# Reading an Interface Edit by Edit: A Nanobody on a Spongiibacteraceae Dehydrogenase

## The starting design and how it sits

The target is a dehydrogenase from Spongiibacteraceae, and the sequence used here may be only one domain of it. The binder is a nanobody, a single antibody domain that reaches its target mainly through three loops, CDR1, CDR2 and CDR3. Residues are numbered sequentially along each chain.

Target sequence: MKPATPLTYFQHHKALLLDLFHHCQMQFPFADDRASDIDIEFIDRLQMLAAAETANDDFQQQGQYLLTQVVTHYPHITPRVNRDLFWFFGGECLHYMGDDELALYQQLDEMLSDDAKLDYQKAKSRVFKLH

Starting design: DVQLVESGGGLVQPGGSLRLSCAASGRRSRLGDVGWFRQAPGKAREFVVAITLVGTTKDAVSLEGRFTISRDNAKNTVYLQINSLRPEDTAVYYCASTRLAKKEPLPNEDDFDYWGQGTLVTVSS

Predicted structure:
């Protein structure tokens, strides 16, 4: 059963951030009381980003930074980062995406730009040929 | 560890209002989910209201919506607004927080990991 109202582009990606945050809380080193100061700063920043109600001036830059930190410092968590997030934040995050993947996300962006009311998950399923 | 400190309690006349604050300090001080509980003299501690990290709330139905919780994540602080105060609201009010943020508000005190020392609210008759 579809939800009564489709998620907006921002709401979709915010939900993905929140899922990532909930996962991280349960993973080493964040589940351990002896996490380093750097680990604590990371999880605190991720918590604030996931709880943000709107995209502010720092939102994009903080997201790029935090996802880069996952790839470089938390490889056991990297597989749980939804690929939508790398595309969504862009910038340095695009270095972690292959050419075929980038082309699919480019097609998705074009489809969404052509129809601002199109449901994100429906559009993604068409472009990525998901069933 | 996390240290929780309530403030804003005091003596108030019936019908008045108070705003309680719950702030956290310490190494892992970011507040997760927060609940307010209260304990009147000679009674068990009872649930008042809770809020999740993303702002979803649950309150005790018997309190008739007089207790409103809010949070300011930038200040790492949670507030309890108490309106239309009655003598039976006299109690020590405790804030409590979870180590792990959850998706739904938690009304059971056993689900909270950290507790403040409490702040006394007295409603004079």
């Amino acid at each position: 059963m579809k939800p009564a109202t489709p998620l907006t582009y921002f709401q979709h990606h915010k939900a993905l951030l929140l899922d990532l945050f909930h996962h991280c809380q349960m993973q080493f080193p964040f589940a351990d009381d002896r996490a380093s100061d750097i680990d604590i700063e990371f999880i605190d920043r991720l918590q604030m980003l996931a709880a943000a109600e709107t995209a502010n001036d720092d939102f994009q830059q903080q997201g790029q930074y935090l996802l880069t930190q996952v790839v470089t410092h938390y490889p056991h968590i990297t597989p749980r980062v939804n690929r939508d997030l790398f595309w969504f934040f862009g910038g340095e995050c695009l270095h972690y995406m292959g050419d075929d993947e980038l082309a699919l996300y480019q097609q998705l962006d074009e489809m969404l730009s052509d129809d601002a009311k199109l449901d994100y998950q429906k559009a993604k399923s068409r472009v990525f040929k998901l069933h | 560890d996390v240290q929780l400190v309530e403030s804003g309690g005091g003596l108030v006349q019936p019908g008045g209002s108070l705003r309680l604050s719950c702030a956290a300090s310490g190494r892992r001080s970011r507040l997760g989910d927060v609940g307010w509980f209260r304990q009147a003299p000679g009674k068990a501690r009872e649930f008042v209201v809770a809020i999740t990290l993303v702002g979803t709330t649950k309150d005790a139905v018997s309190l008739e919506g007089r207790f409103t919780i809010s949070r300011d994540n930038a200040k790492n602080t949670v507030y309890l607004q108490i309106n239309s105060l009655r003598p039976e609201d006299t109690a020590v009010y405790y804030c409590a927080s979870t180590r792990l943020a959850k998706k739904e508000p938690l009304p059971n005190e056993d689900d909270f990991d950290y507790w403040g020392q409490g702040t006394l609210v007295t409603v004079s008759s």

All structures and binding outcomes below are computed, not measured in an experiment.

The binder sits on a largely helical surface of the target that mixes acidic residues (D19, D33, D37, D44) with greasy ones (L18, F21, I40, M48). CDR1 brings three arginines. R27 forms a salt bridge with target D37, hydrogen-bonds to the backbone of A35 and packs against I40. R28 hydrogen-bonds to the backbone of target F30 and also lies on I40. R30 rests on target D44 and M48, while the backbone of L31 hydrogen-bonds to Q47.

In CDR2, L53 packs against target F21, Q47 and A51, and V54 against L18. In CDR3, R99 pairs with target D33 and K103 with D19, K103 also leaning on H22. Between them, L100 packs on target Q25, and the backbone of A101 hydrogen-bonds to that same residue.

Each design below edits the parent sequence, meaning the best design so far.

## Design 1: K102L

K102L, in CDR3, is predicted to be strongly damaging, so the parent sequence is unchanged. K102 makes only slight contact with target H22, and the leucine variant has no reliable modelled placement. So little contact is at stake that the interface does not explain the size of the loss.

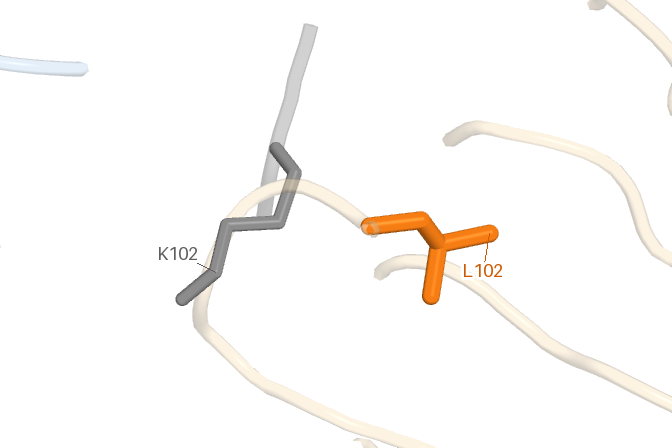
Close-up of K102L, old side chain gray and new one orange, laid onto the earlier design's pose, with no target residue near enough to be drawn. These views use one predicted model apiece and draw its polar contacts as dashes; a bond that most other predictions lack is treated as absent in the text.

## Design 2: R28Y/K102N

This design joins R28Y in CDR1 to K102N in CDR3. The pair is predicted to be strongly damaging and is not kept. R28 starts with a side-chain hydrogen bond to the backbone of target F30 and packing on I40; K102 only grazes H22. The model finds no dependable pose for the variant. Losing the arginine's contacts probably matters, but the pair alone cannot divide the blame.

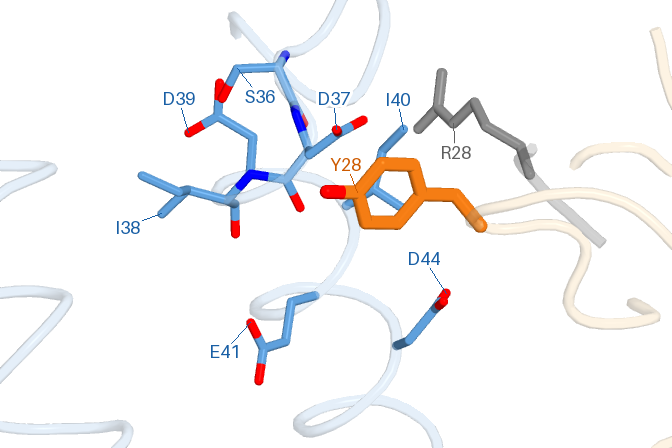
Close-up of R28Y from the double edit, laid onto the earlier design's pose, with target residues including S36, D37, I40 and D44.

## Design 3: R28Y

Here R28Y stands alone, and it is still predicted to be strongly damaging; the parent sequence stays. This edit is therefore enough by itself to spoil the prediction, though any share owed to K102N remains unknown. Tyrosine is aromatic and uncharged, so it likely makes a poor substitute for an arginine that works beside target F30 and I40.

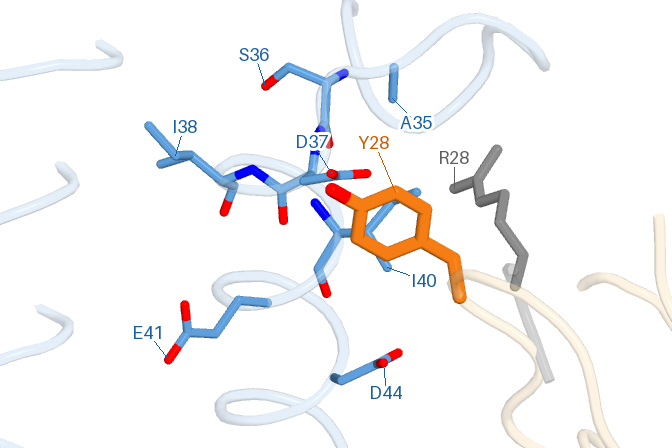
Close-up of R28Y alone, laid onto the earlier design's pose, with target residues including A35, D37, I40 and D44.

## Design 4: R27W/R30K

Two CDR1 arginines change at once: R27 to tryptophan and R30 to lysine. The combination is predicted to be strongly damaging and is dropped. R27 supplies the salt bridge to target D37, and R30 packs on D44 and M48. Tryptophan has no charge to offer D37, a likely cost, whereas lysine at 30 keeps its charge. The two effects are not separated.

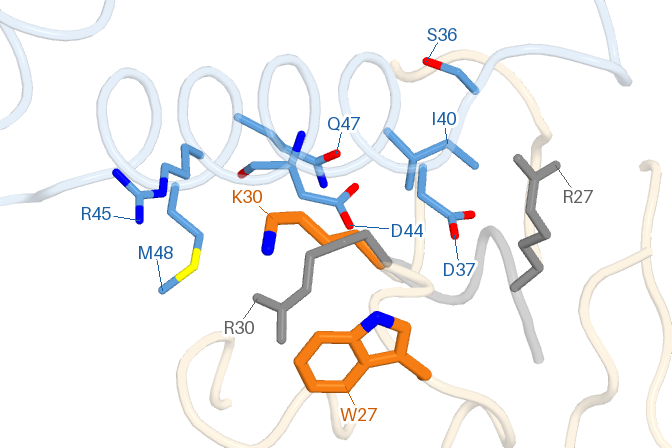
Close-up of R27W and R30K, laid onto the earlier design's pose, with target residues including D37, I40, D44, Q47 and M48.

## Design 5: R27G

R27G is predicted to be plainly damaging, and the parent sequence carries on. Glycine has no side chain to pair with target D37, reach the backbone of A35 or cover I40. That loss is the likely reason, although the variant has no trustworthy pose in which to check it.

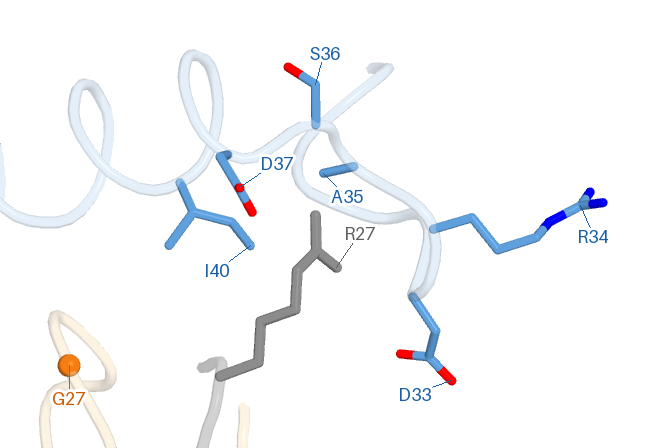
Close-up of R27G, laid onto the earlier design's pose, with target residues including D33, A35, D37 and I40.

## Design 6: R27N/A101T

R27N in CDR1 is paired with A101T in CDR3. Together they are predicted to be strongly damaging, and neither is carried forward. Asparagine is polar but shorter than arginine and uncharged, so it probably cannot replace the salt bridge to target D37. A101 touches Q25 through its backbone, a bond that a new side chain need not remove, so the part played by threonine stays open.

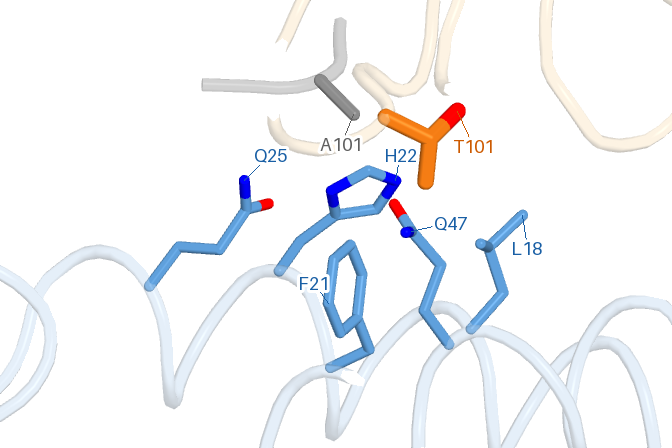
Close-up of A101T, with target residues L18, F21, H22, Q25 and Q47.

## Design 7: R27K

R27K keeps the positive charge, yet it is predicted to be strongly damaging. The parent sequence holds. Charge alone does not seem to satisfy this spot beside target D37, A35 and I40; arginine's larger, flatter head group may be part of what is needed. The contacts do not show why lysine fares worse than glycine did.

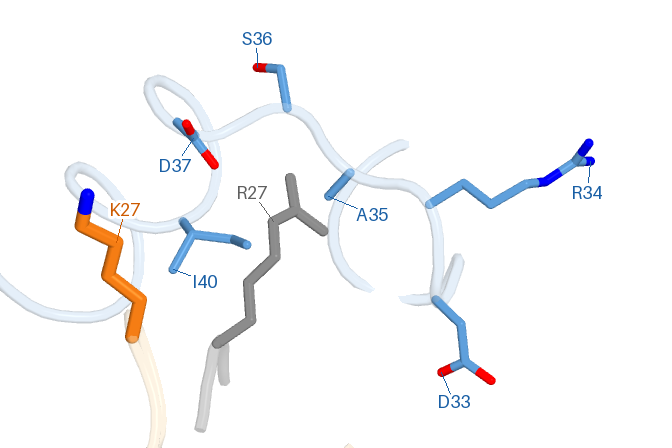
Close-up of R27K, laid onto the earlier design's pose, with target residues including D33, A35, D37 and I40.

## Design 8: V54L/R99H

V54L in CDR2 comes with R99H in CDR3, and the pair is predicted to be strongly damaging. It is set aside. V54 packs on target L18, and leucine is just as greasy, only larger. R99 forms a salt bridge with target D33, and histidine is a weaker carrier of positive charge, which may be the greater problem. Without single edits, that remains a guess.

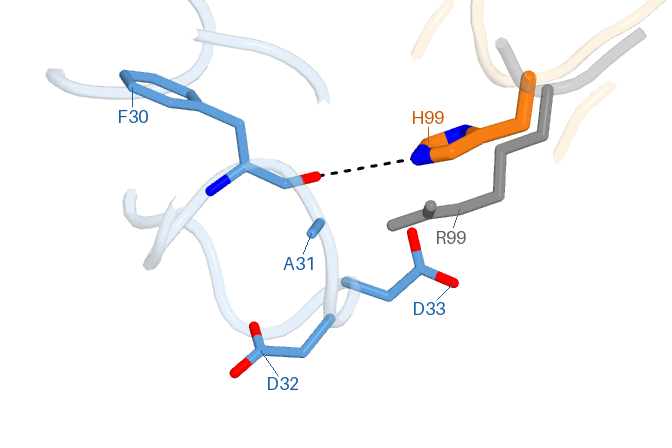
Close-up of R99H, with target residues F30, A31, D32 and D33.

## Design 9: R27K/L100W

R27K returns, now alongside L100W in CDR3. The outcome is predicted to be strongly damaging, leaving the parent sequence in place. R27K alone already carries a penalty of that size, so this design says little about tryptophan. L100 packs on target Q25, and whether a bulky aromatic could do the same cannot be read from a variant without a dependable pose.

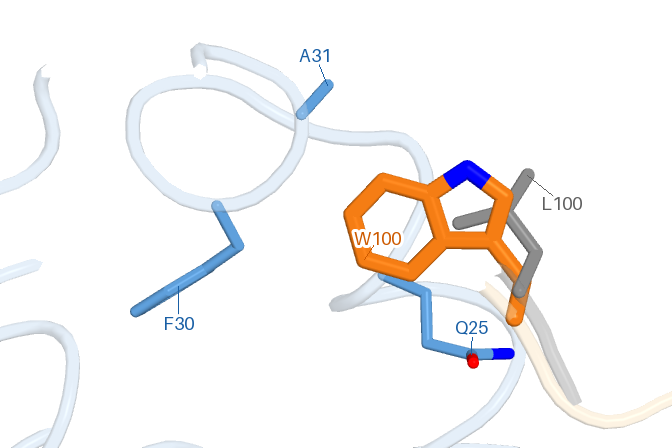
Close-up of L100W, laid onto the earlier design's pose, with target residues Q25, F30 and A31.

## Design 10: G32Y

G32Y, in CDR1, is predicted to be strongly damaging and goes no further. G32 makes only faint contact with target Q47. Tyrosine adds a large aromatic ring where there was no side chain at all, and crowding is a reasonable suspicion, but no confident model of the variant exists to confirm it.

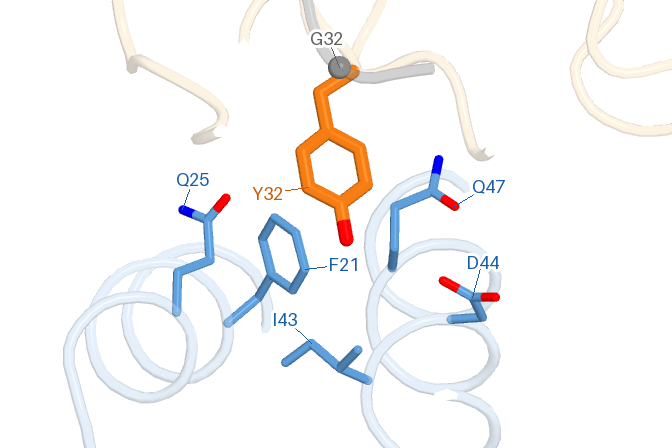
Close-up of G32Y, with target residues F21, Q25, I43, D44 and Q47.

## Design 11: R27Y/K103S

This design changes R27 to tyrosine in CDR1 and K103 to serine in CDR3. It is predicted to be strongly damaging, and the parent sequence remains. Both edits remove a positive charge that faces an acidic target residue, D37 for R27 and D19 for K103. Losing both salt bridges is a plausible cause, with the shares unresolved.

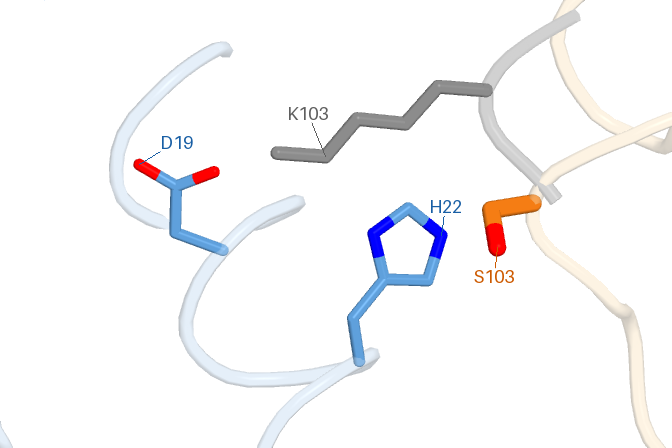
Close-up of K103S, with target residues D19 and H22.

## Design 12: K102L/P107D

K102L comes back, joined by P107D further along CDR3. The pair is predicted to be strongly advantageous and becomes the new parent sequence. L102 still only brushes target H22, as K102 did, and neither P107 nor D107 holds a steady contact with the target. Since K102L alone is predicted to be damaging, P107D makes the difference when leucine is present. The contacts do not explain how, and P107D by itself is untested.

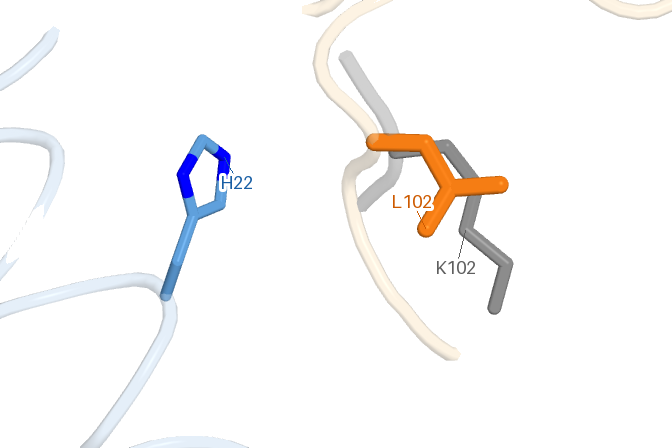
Close-up of K102L in the double edit, with target residue H22.

## Design 13: L31T/G32K

Two neighbours in CDR1 change together, L31 to threonine and G32 to lysine. The pair is predicted to be plainly advantageous and is carried forward. T31 keeps the backbone hydrogen bond to target Q47. K32 gains much more than G32 had: packing on F21 and Q47, plus a hydrogen bond to Q47. Elsewhere, the binder's N73 now packs on M48. A long, polar side chain seems to suit position 32, though T31 may also contribute.

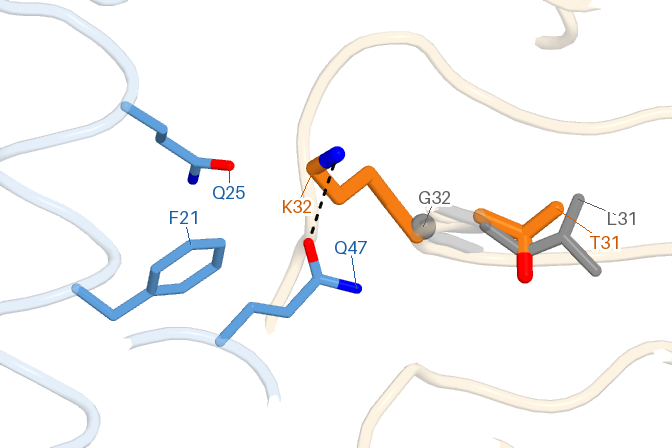
Close-up of L31T and G32K, with target residues F21, Q25 and Q47.

## Design 14: L53I

L53I, in CDR2, is predicted to be plainly advantageous, and the parent sequence now carries isoleucine. Contact with target F21 and Q47 persists, while L18 replaces A51 as a partner. The binder's R30 also picks up packing on Q47. Isoleucine is as greasy as leucine but differently branched, and that shape may fit this patch better.

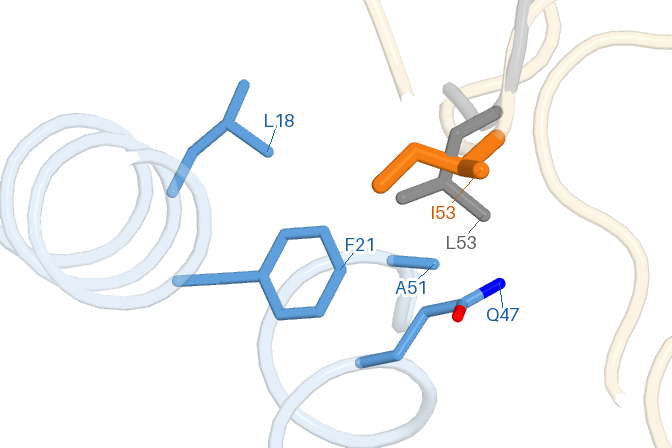
Close-up of L53I, with target residues L18, F21, Q47 and A51.

## Design 15: R28H/I53L

R28H in CDR1 is combined with I53L, which restores the earlier CDR2 residue. The design is predicted to be strongly damaging and is rejected. In the current parent, R28 hydrogen-bonds to the backbones of target F30 and D32; H28 keeps only the packing on I40. L53 trades L18 for A51 again, and R30 loses its packing on Q47. Both changes may cost something, and their shares are not isolated.

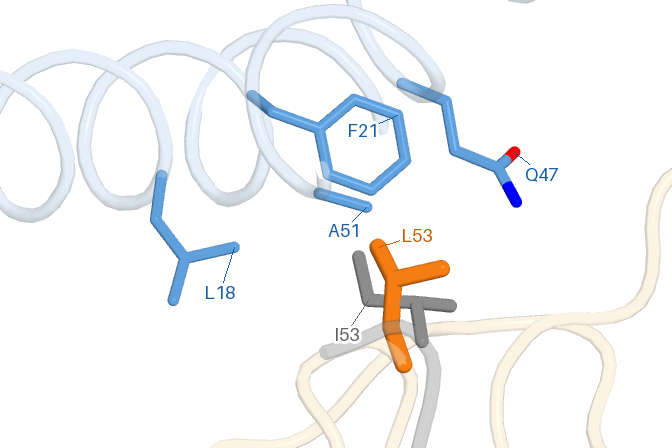
Close-up of I53L, with target residues L18, F21, Q47 and A51.

## Design 16: R28K

R28K is predicted to be plainly damaging, so arginine stays. Lysine preserves the charge and the packing on target I40 but loses the hydrogen bonds to the backbones of F30 and D32. Those bonds are the likeliest reason for arginine's advantage here.

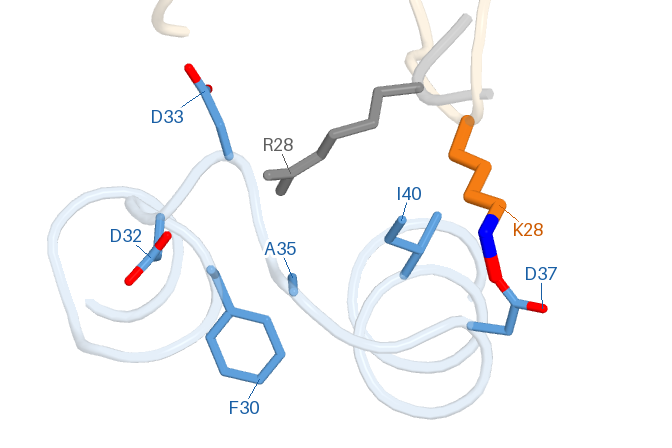
Close-up of R28K, with target residues including F30, D32, D37 and I40.

## Design 17: R30I/L102G

R30I in CDR1 joins L102G in CDR3. The result is predicted to be strongly damaging, and the parent sequence is retained. I30 keeps contact with target D44 but loses Q47 and M48; an uncharged side chain is probably a poor match for acidic D44. G102 still grazes H22. The whole binder shifts, and A101's backbone hydrogen bond and K103's packing, both to H22, disappear. Neither edit can be singled out.

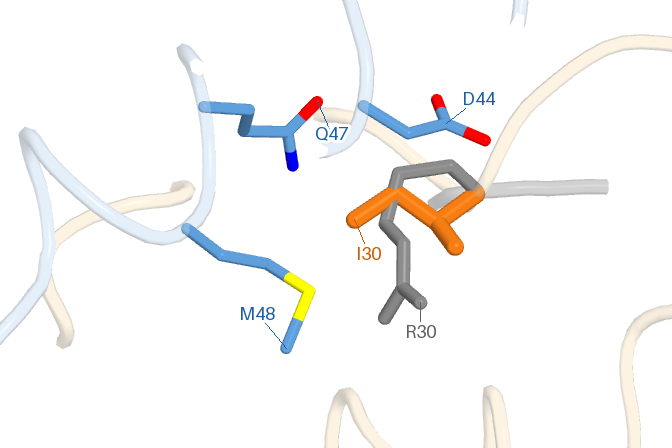
Close-up of R30I, with target residues D44, Q47 and M48.

## Design 18: R30P/I53P

Proline enters twice, at position 30 in CDR1 and 53 in CDR2. The pair is predicted to be strongly damaging and is not adopted. R30 had packed on target D44, Q47 and M48, and I53 on L18, F21 and Q47. Proline is small and uncharged, so it likely covers these residues poorly, but the model offers no reliable pose and the two effects stay entangled.

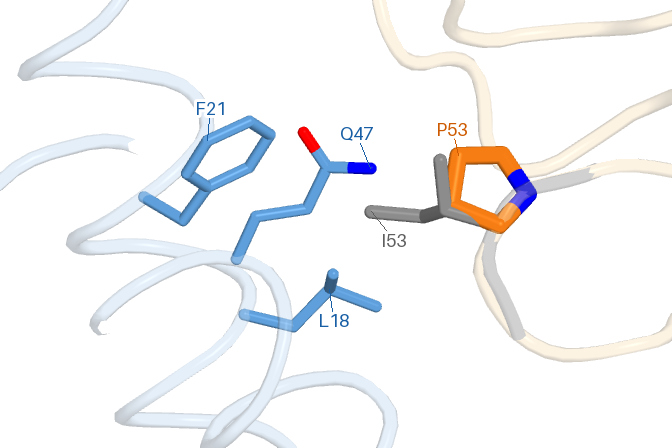
Close-up of I53P, laid onto the earlier design's pose, with target residues L18, F21 and Q47.

## The final sequence

The best design overall is the parent sequence left after L53I. It carries K102L, P107D, L31T, G32K and L53I, and is predicted to be strongly advantageous over the starting design.

Final design: DVQLVESGGGLVQPGGSLRLSCAASGRRSRTKDVGWFRQAPGKAREFVVAITIVGTTKDAVSLEGRFTISRDNAKNTVYLQINSLRPEDTAVYYCASTRLALKEPLDNEDDFDYWGQGTLVTVSS

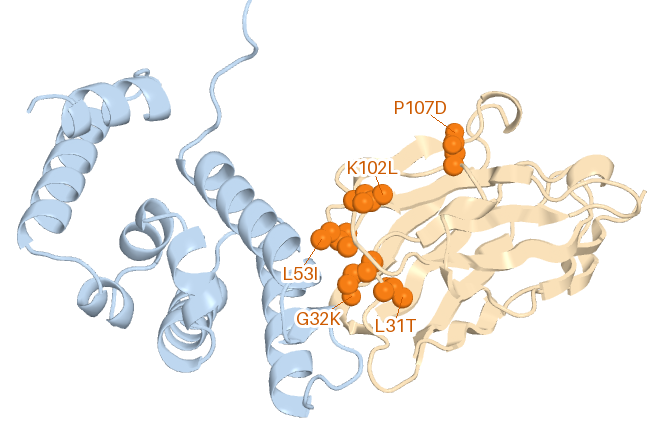
The whole final complex, target pale blue and binder pale orange, with the side chains that differ from the start as orange spheres.

## What this target wants from a binder

The predictions favor arginine at 27 and 28. R27 serves target D37, A35 and I40, and neither glycine nor lysine replaces it. R28 reaches the backbones of F30 and D32, and both tyrosine and lysine fall short. Arginine also looks best at 30, over D44, Q47 and M48, but every alternative there came with a second edit.

At 32, a long polar lysine that can engage target Q47 and F21 is favored, though it was tried only with L31T; tyrosine failed in the earlier parent. At 53, the predictions favor a branched, greasy isoleucine against L18, F21 and Q47, ahead of leucine.

In CDR3, the backbone of A101 bonds to target H22 and Q25, L100 packs on Q25 and K103 on H22. Keeping these residues is the cautious choice, as their replacements were never tested alone. The same holds for V54, which packs on L18. L102 is favored only together with D107, for reasons the contacts do not reveal.

What to avoid, then, is giving up arginine in CDR1, even for lysine, and judging an edit apart from its background: K102L changes from damaging to part of an advantageous pair once P107D is present.